# Substitutions in a nanobody designed against a Corallincola N-acetyltransferase

Target, an N-acetyltransferase from Corallincola: MGTLCCSTRINYHPVNEQHLHALVALDSDPEVMRYINGGNPTPVQHYRERVLPRWQALAERASHLGFFVMEHQEDGRILGWVHNRPFVDAKGDETGELELGYRLFRCEWGQGYAKEAAAWVLNNSKQRKEASKLVAIAMPDNLASIAVMRHVGMSKEHSYTHATGVEVVKYSCQLD

Starting nanobody (VHH), numbered sequentially along the chain: EVQLVESGGGLVQAGGSLRLSCVASGIIIGDYAMAWYRQPPGNERDWVATIDGSILRYADSVKGRFTVSRDNAKNTLYLQMNSLEPEDTATYYCWDVDLRIWGQGTLVTVSS

Predicted starting complex, target first:
Amino acid sequence: MGTLCCSTRINYHPVNEQHLHALVALDSDPEVMRYINGGNPTPVQHYRERVLPRWQALAERASHLGFFVMEHQEDGRILGWVHNRPFVDAKGDETGELELGYRLFRCEWGQGYAKEAAAWVLNNSKQRKEASKLVAIAMPDNLASIAVMRHVGMSKEHSYTHATGVEVVKYSCQLD
Amino acid sequence: EVQLVESGGGLVQAGGSLRLSCVASGIIIGDYAMAWYRQPPGNERDWVATIDGSILRYADSVKGRFTVSRDNAKNTLYLQMNSLEPEDTATYYCWDVDLRIWGQGTLVTVSS
């Protein structure tokens, strides 16, 4: 069955081997990784052998799940990626909810691309009717990420300690 | 196939120490976030500790008694547990945070 593969300015591609160098470049910017990890780069080999196969396995569970590379329609440049994946709670268990996430190159910030991609994930999630909520998490001071969540209609649920040991806030909205 | 295998659990008296190991195969654990969880009998799974690059974080209930570390040459995550108490009785699991891979668990029983 066909899934919408684009939004106003962006084409979405399931992540694959052709994207490896872009993924490495994205995670090499410490400002991109500020709210994510300690900034250590991952070798291309590790992405190829470990990360990519796990990300691709999500699409085998359902076509709307996975990590999707964001390609600008006008010039084909890679903006970053967006994901739709099962949410894992503070106990480490899948809840039946879906989790929105995204990561964009720093030079692409401030253009509304994350908001556009978040809306695309939300729309696809509603059309599938397989989960009750779309969820996103962020550190409380990551105001840009929270603004994207609010833009797509999410409301704060609560805070909790993420598996990385940091406090996060959970936002969610209902899926019909 | 990727696997995480815990070991080092067992029966220990209160006040004692144990060192748990989690050996990874099929994946290099590197500097990515790895965590320890535990599930006490009849209870839900709780977060214990995380190592993320050089940053170490602990649940309040284990601070000062437990230490998480790793040895990348052996592709192994460790949990050193000192001053064990009966409430530390649980099955302990290691977890790769980003890839969402669980180990099989190792049982720790702390007797009074």
């Amino acid at each position: 069955m066909g899934t919408l593969c684009c939004s106003t300015r962006i084409n979405y591609h399931p992540v694959n081997e052709q994207h490896l160098h872009a993924l490495v470049a994205l995670d090499s910017d410490p400002e991109v990784m500020r709210y994510i990890n300690g900034g250590n780069p991952t070798p291309v080999q590790h992405y190829r052998e470990r990360v990519l196969p796990r990300w691709q396995a999500l699409a085998e569970r359902a076509s709307h799940l996975g990590f999707f590379v964001m390609e600008h329609q006008e010039d084909g440049r890679i903006l970053g990626w967006v994901h739709n994946r099962p949410f894992v709670d503070a106990k480490g268990d899948e809840t039946g909810e879906l989790e929105l996430g995204y990561r964009l190159f720093r030079c692409e910030w401030g253009q509304g691309y994350a908001k556009e991609a978040a809306a695309w994930v939300l729309n696809n999630s509603k059309q599938r009717k397989e989960a009750s909520k779309l969820v996103a998490i962020a550190m409380p001071d990551n105001l840009a990420s929270i603004a994207v969540m609010r833009h797509v209609g999410m409301s704060k649920e609560h805070s909790y300690t993420h598996a990385t040991g940091v406090e996060v806030v959970k936002y969610s909205c209902q899926l019909d | 196939e990727v696997q995480l295998v815990e070991s080092g659990g067992g029966l220990v008296q209160a006040g004692g120490s144990l060192r748990l190991s989690c050996v990874a195969s099929g994946i290099i654990i590197g500097d990515y976030a790895m965590a320890w969880y535990r599930q006490p009998p009849g209870n839900e799974r709780d977060w214990v500790a995380t190592i993320d690059g050089s940053i170490l974080r602990y649940a309040d209930s284990v601070k000062g008694r437990f230490t998480v570390s790793r040895d990348n040459a052996k592709n192994t995550l460790y949990l050193q547990m000192n001053s064990l108490e009966p409430e530390d009785t649980a099955t302990y699991y290691c977890w790769d945070v980003d890839l969402r891979i669980w180990g099989q668990g190792t049982l720790v029983t702390v007797s009074s």

All structures and binding outcomes were computed predictions, not measurements.

## Design 1: R100Q

Binder Arg100, in CDR3, formed a salt bridge with target Glu99, hydrogen-bonded to the target's Pro86 backbone, and lay against its Val88 and like-charged Arg85. R100Q was predicted to leave the nanobody binding far less tightly than the starting design, which remained the incumbent. No reliable pose emerged. Neutral glutamine cannot form the salt bridge, a likely cause of the loss.

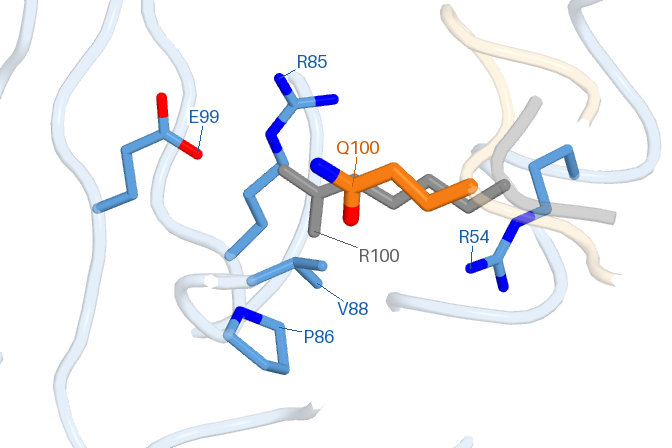
R100Q (old side chain gray, new orange) with target Arg54, Arg85, Pro86, Val88 and Glu99 (blue). Here and below, any dashes link polar atoms that lie close in one sampled model; the description keeps to bonds found in a majority of the models.

## Design 2: R57Y

Binder Arg57, in CDR2, hydrogen-bonded to the backbone of target Thr164 and rested against target Gly165 and Val166. The R57Y variant appeared, in the prediction, to bind far less strongly than the incumbent. It could not be placed confidently; a rigid ring probably could not reach the backbone as flexible arginine did.

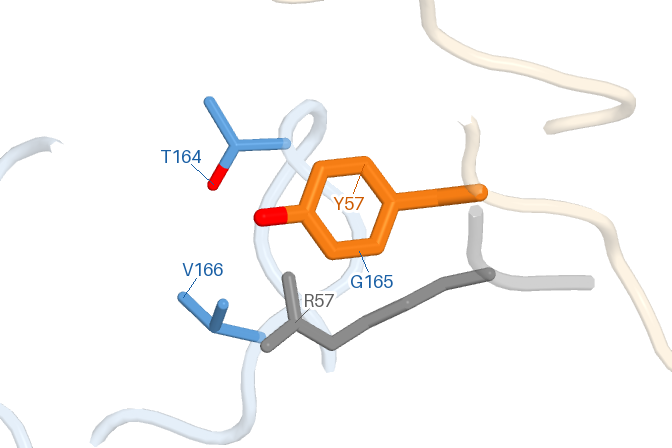
R57Y with target Thr164, Gly165 and Val166.

## Design 3: I28K/D52N/L99Y

Binder Ile28 (CDR1) grazed target His46, and Asp52 (CDR2) grazed target Ile36 to Gly38. Binder Leu99 (CDR3) contacted target Arg50, Val51 and Arg54, its backbone hydrogen-bonding to the last. With I28K/D52N/L99Y, the complex was expected to be about as stable as before, and the incumbent stayed.

The Lys28 backbone bonded to target Arg50, Asn52 brushed target Thr164, and Tyr99 kept only packing against target Arg54. Elsewhere, a new hydrogen bond accompanied some lost packing. Gains and losses may have cancelled.

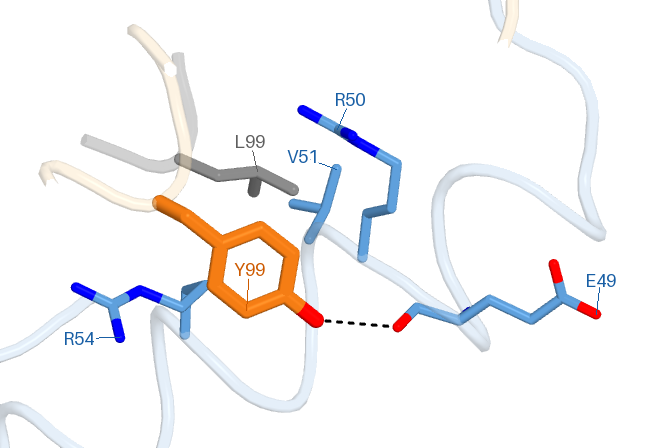
L99Y with target Glu49, Arg50, Val51 and Arg54.

## Design 4: D31T/R100E/I101P

Binder Asp31 (CDR1) skimmed target Asn40, Arg100 paired with target Glu99, and Ile101 (CDR3) leaned on target Arg54. D31T/R100E/I101P was predicted to loosen binding greatly. The pose was uncertain. Repulsion between the new glutamate and target Glu99 was plausible, although proline could also have distorted CDR3.

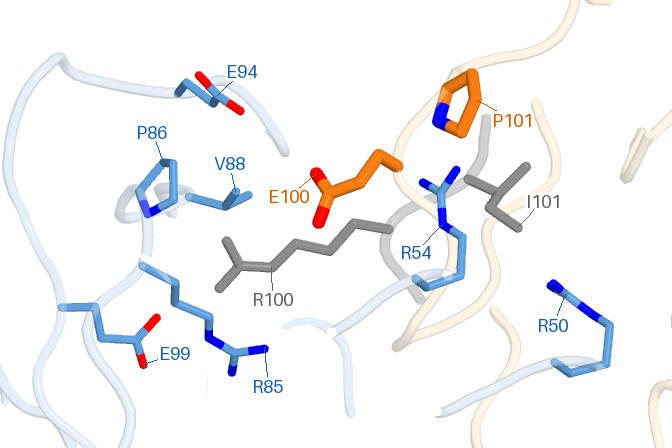
R100E/I101P laid onto the incumbent's pose, with target Arg54, Arg85, Val88 and Glu99.

## Design 5: Y32D/R100N

Binder Tyr32 (CDR1) lay against target Thr42 and His46, while Arg100 bridged to target Glu99. The Y32D/R100N variant was modelled as binding much less strongly than the incumbent. No dependable pose was found. Losing the ring, the salt bridge or both could have been responsible.

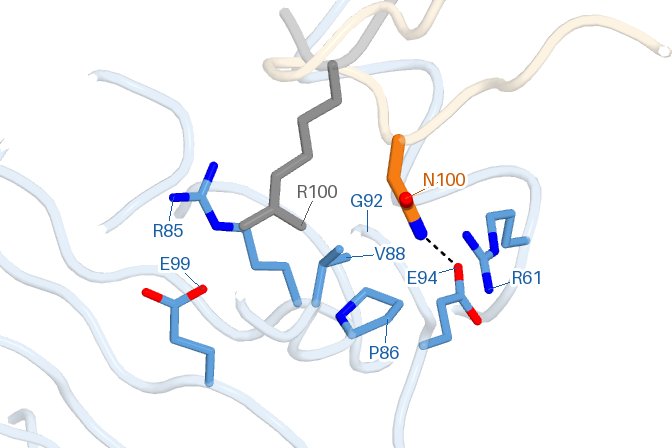
R100N with target Arg85, Pro86, Val88 and Glu99.

## Design 6: V97Q

Binder Val97, in CDR3, sat against target Ala163. With V97Q, the complex was expected to be far less stable. Its geometry was unresolved, but a longer, polar side chain probably fitted this small nonpolar contact poorly.

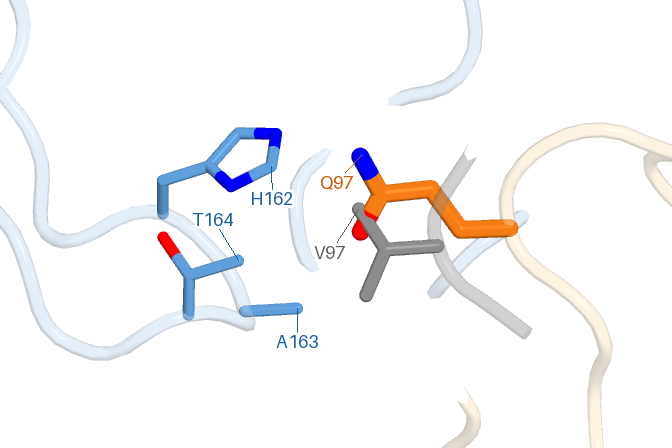
V97Q with target His162, Ala163 and Thr164.

## Design 7: D31E/A33P

In the binder's CDR1, Asp31 lightly touched target Asn40, and Ala33 lightly touched target Thr164. D31E/A33P was predicted to leave the nanobody binding more tightly, and this design became the incumbent. Glu31 made no persistent contact and Pro33 still only grazed target Thr164, so contacts did not explain the gain. Proline may have stiffened the loop, but neither substitution was tested alone.

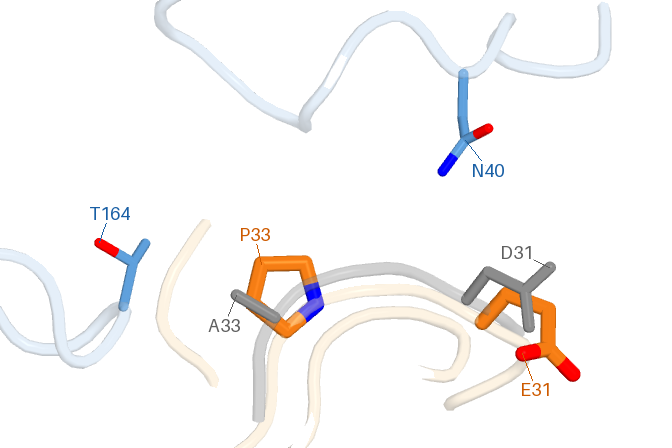
D31E/A33P with target Asn40 and Thr164.

## Design 8: I28T/R57Y

Binder Ile28 brushed target His46 and Arg50, and Arg57 held target Thr164 to Val166. The I28T/R57Y variant was computed to bind far less strongly than the incumbent. As in design 2, no reliable pose emerged, pointing to the loss of Arg57.

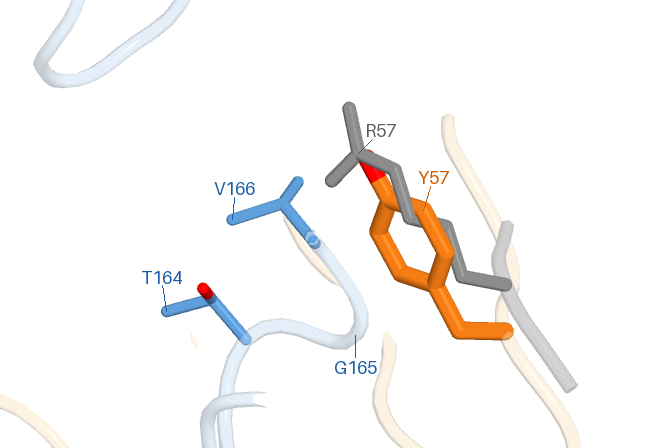
R57Y with target Thr164, Gly165 and Val166.

## Design 9: V97L/R100K

Binder Val97 contacted target Ala163, and Arg100 bonded to target Glu99 and Pro86. With V97L/R100K, the predicted complex was much less stable. The pose was uncertain despite the conservative chemistry. Leucine may have been too bulky, or lysine's charge insufficient without arginine's broad hydrogen-bonding group.

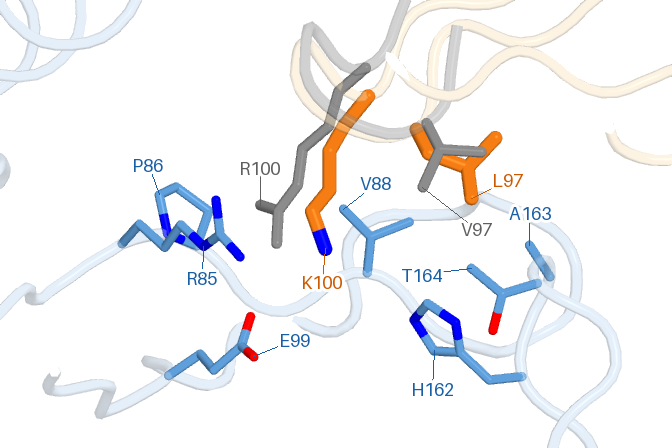
V97L/R100K with target Arg85, Pro86, Val88, Glu99 and Ala163.

## Design 10: Y32S/L99Y/R100I

Binder Tyr32 now lay against target His46 and Arg50, and Leu99 against target Arg50 and Arg54; Arg100 still bonded to target Glu99 and Pro86. Y32S/L99Y/R100I was predicted to leave binding far weaker.

Ser32 and Tyr99 both hydrogen-bonded to target Arg50, and binder Tyr37 and Trp95 gained contacts, but Ile100 touched only target Val88. The additions apparently could not offset the losses, most plausibly arginine's polar bonds.

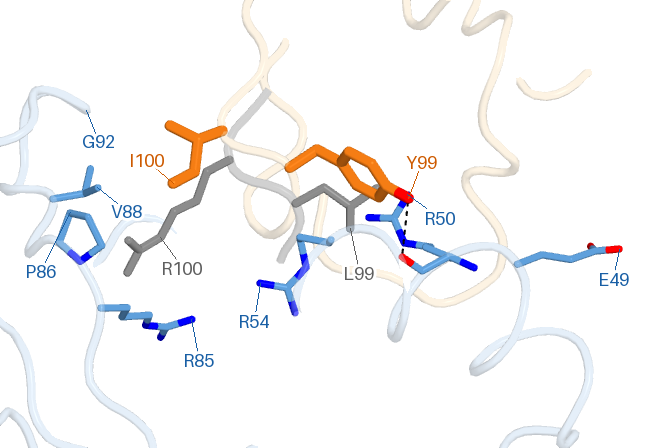
L99Y/R100I with target Arg50, Arg54, Arg85, Pro86 and Val88.

## Design 11: D52N/L99P

Binder Asp52 grazed target Asn37, while Leu99 contacted target Arg50 and Arg54 and made a backbone hydrogen bond to the latter. The D52N/L99P variant was modelled as binding less strongly than the incumbent.

Pro99 kept the packing but lost that bond. Binder Asn52 and Tyr37 bonded to the target backbone at Thr164 and Ala90, respectively, while framework packing against target Lys91, Thr161 and Ala163 diminished. Proline may have reshaped CDR3, although its effect was not isolated.

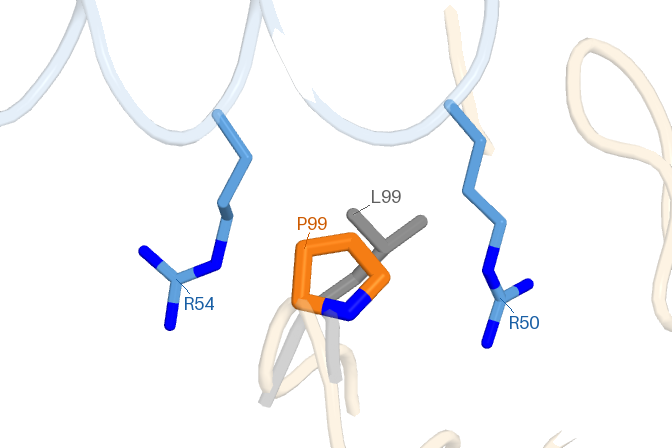
L99P with target Arg50 and Arg54.

## Design 12: I28V/T50R

Binder Ile28 skimmed target His46 and Arg50. Binder Thr50, in CDR2, hydrogen-bonded to the backbone of target Ala163 and abutted target Thr164. With I28V/T50R, the complex was expected to be far less stable. No dependable pose resulted; arginine was probably too large for threonine's place against this target loop.

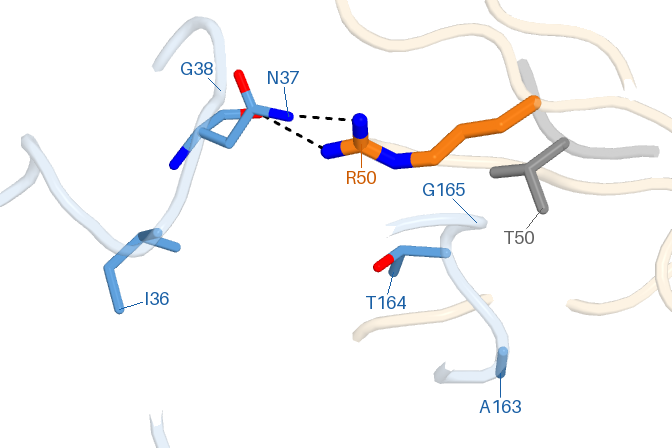
T50R with target Ile36, Asn37, Ala163 and Thr164.

## Design 13: I28T

Binder Ile28 made only glancing contact with target His46 and Arg50. I28T was predicted to leave binding about as tight as before and was not adopted. Thr28 just reached target Arg50. This tolerance suggested a peripheral side chain and further implicated R57Y in design 8.

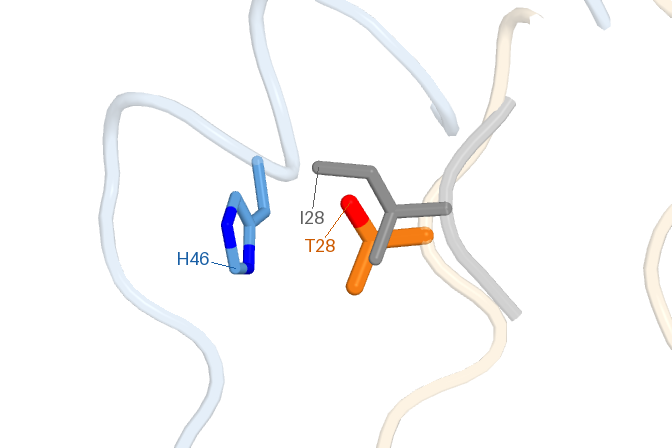
I28T with target His46.

## Design 14: D98E

Binder Asp98, in CDR3, scarcely reached target Arg50. The D98E variant was computed to bind more strongly than the incumbent and replaced it. Glu98 formed a salt bridge with target Arg50 and a hydrogen bond with target His46. The extra methylene probably brought the same charge within reach of both.

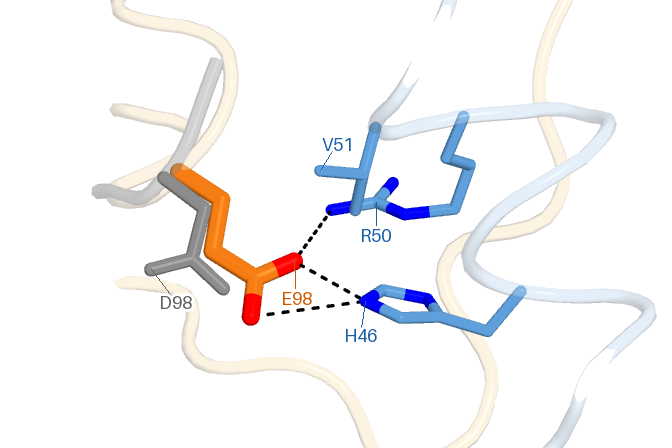
D98E with target His46, Arg50 and Val51.

## Design 15: Y32N/T50L/D96R

Binder Tyr32 rested on target His46 and Arg50, and binder Thr50 held target Ala163 and Thr164. Binder Asp96 (CDR3) now formed a salt bridge with target Arg50. With Y32N/T50L/D96R, the predicted complex was far less stable. It could not be placed confidently. Charge repulsion, lost aromatic packing and removal of threonine's hydroxyl were all plausible causes.

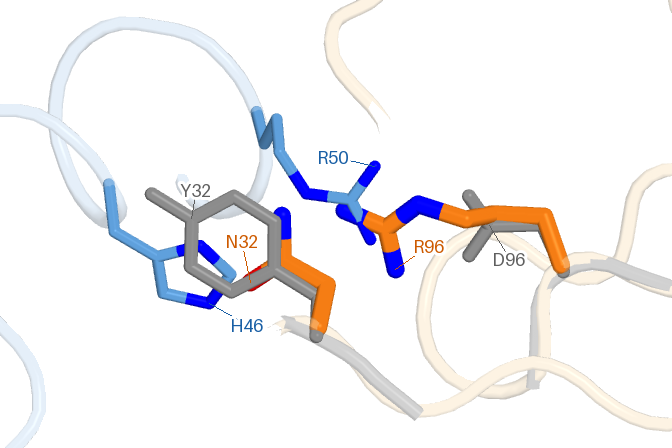
Y32N/D96R laid onto the incumbent's pose, with target His46 and Arg50.

## Design 16: I28T/M34L/L56P

The backbone of binder Ile28 now hydrogen-bonded to target Arg50, whereas binder Met34 (CDR1) and Leu56 (CDR2) had no persistent target contact. I28T/M34L/L56P was predicted to tighten binding and was retained.

Thr28 kept the backbone bond, and Leu34 and Pro56 made no steady contact. Binder Tyr37 lost its packing against target Ala163, and binder Trp102 its hydrogen bond to target Gly92. Contacts thus did not explain the gain. Since I28T alone had been neutral in an earlier background, the other substitutions may have acted through the nanobody's own conformation.

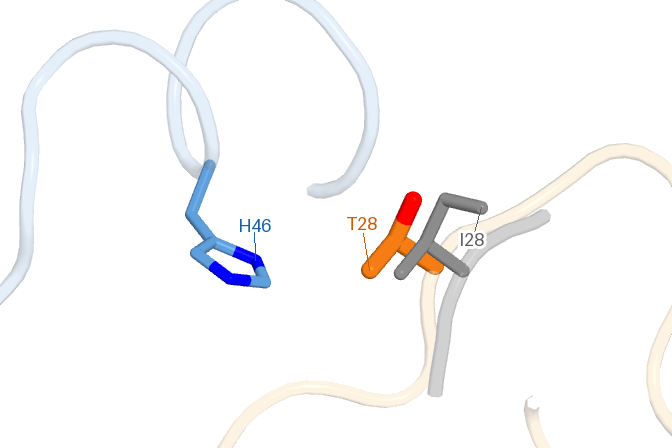
I28T with target His46.

## I28T/D31E/A33P/M34L/L56P/D98E and the target's preferences

Design 16 was the best overall and was predicted to bind far more strongly than the starting nanobody.

Final sequence: EVQLVESGGGLVQAGGSLRLSCVASGITIGEYPLAWYRQPPGNERDWVATIDGSIPRYADSVKGRFTVSRDNAKNTLYLQMNSLEPEDTATYYCWDVELRIWGQGTLVTVSS

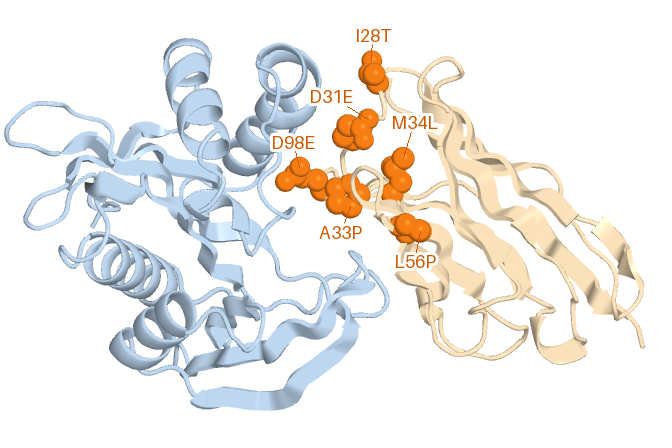
The final complex, with the target pale blue, the binder pale orange and side chains differing from the start as orange spheres.

The predictions favored arginine at binder position 100, bonded to target Glu99 and the target's Pro86 backbone. Every design replacing it fared far worse, though only R100Q isolated the effect. Against target Ala163 to Val166, they favored a compact nonpolar Val97, a flexible hydrogen-bonding Arg57 and, on evidence from combined substitutions, a small polar Thr50.

The target helix bearing His46, Arg50 and Arg54 was best matched by an aromatic Tyr32, a hydrophobic Leu99 and acidic residues at binder positions 96 and 98. Glu98 helped when introduced, although in the final model the salt bridge to target Arg50 came from Asp96. Binder framework residues Glu44 and Arg45 paired with target Lys91 and Asp93, respectively, but were never varied.

The predictions argued against replacing binder Arg57 or Arg100 and against enlarging Val97. Less directly, they disfavored bulk at binder position 50, small polar residues at 32, positive charge at 96 and proline at 99. They left most room for change at binder positions with little side-chain contact, such as 28, 31, 33, 34 and 56.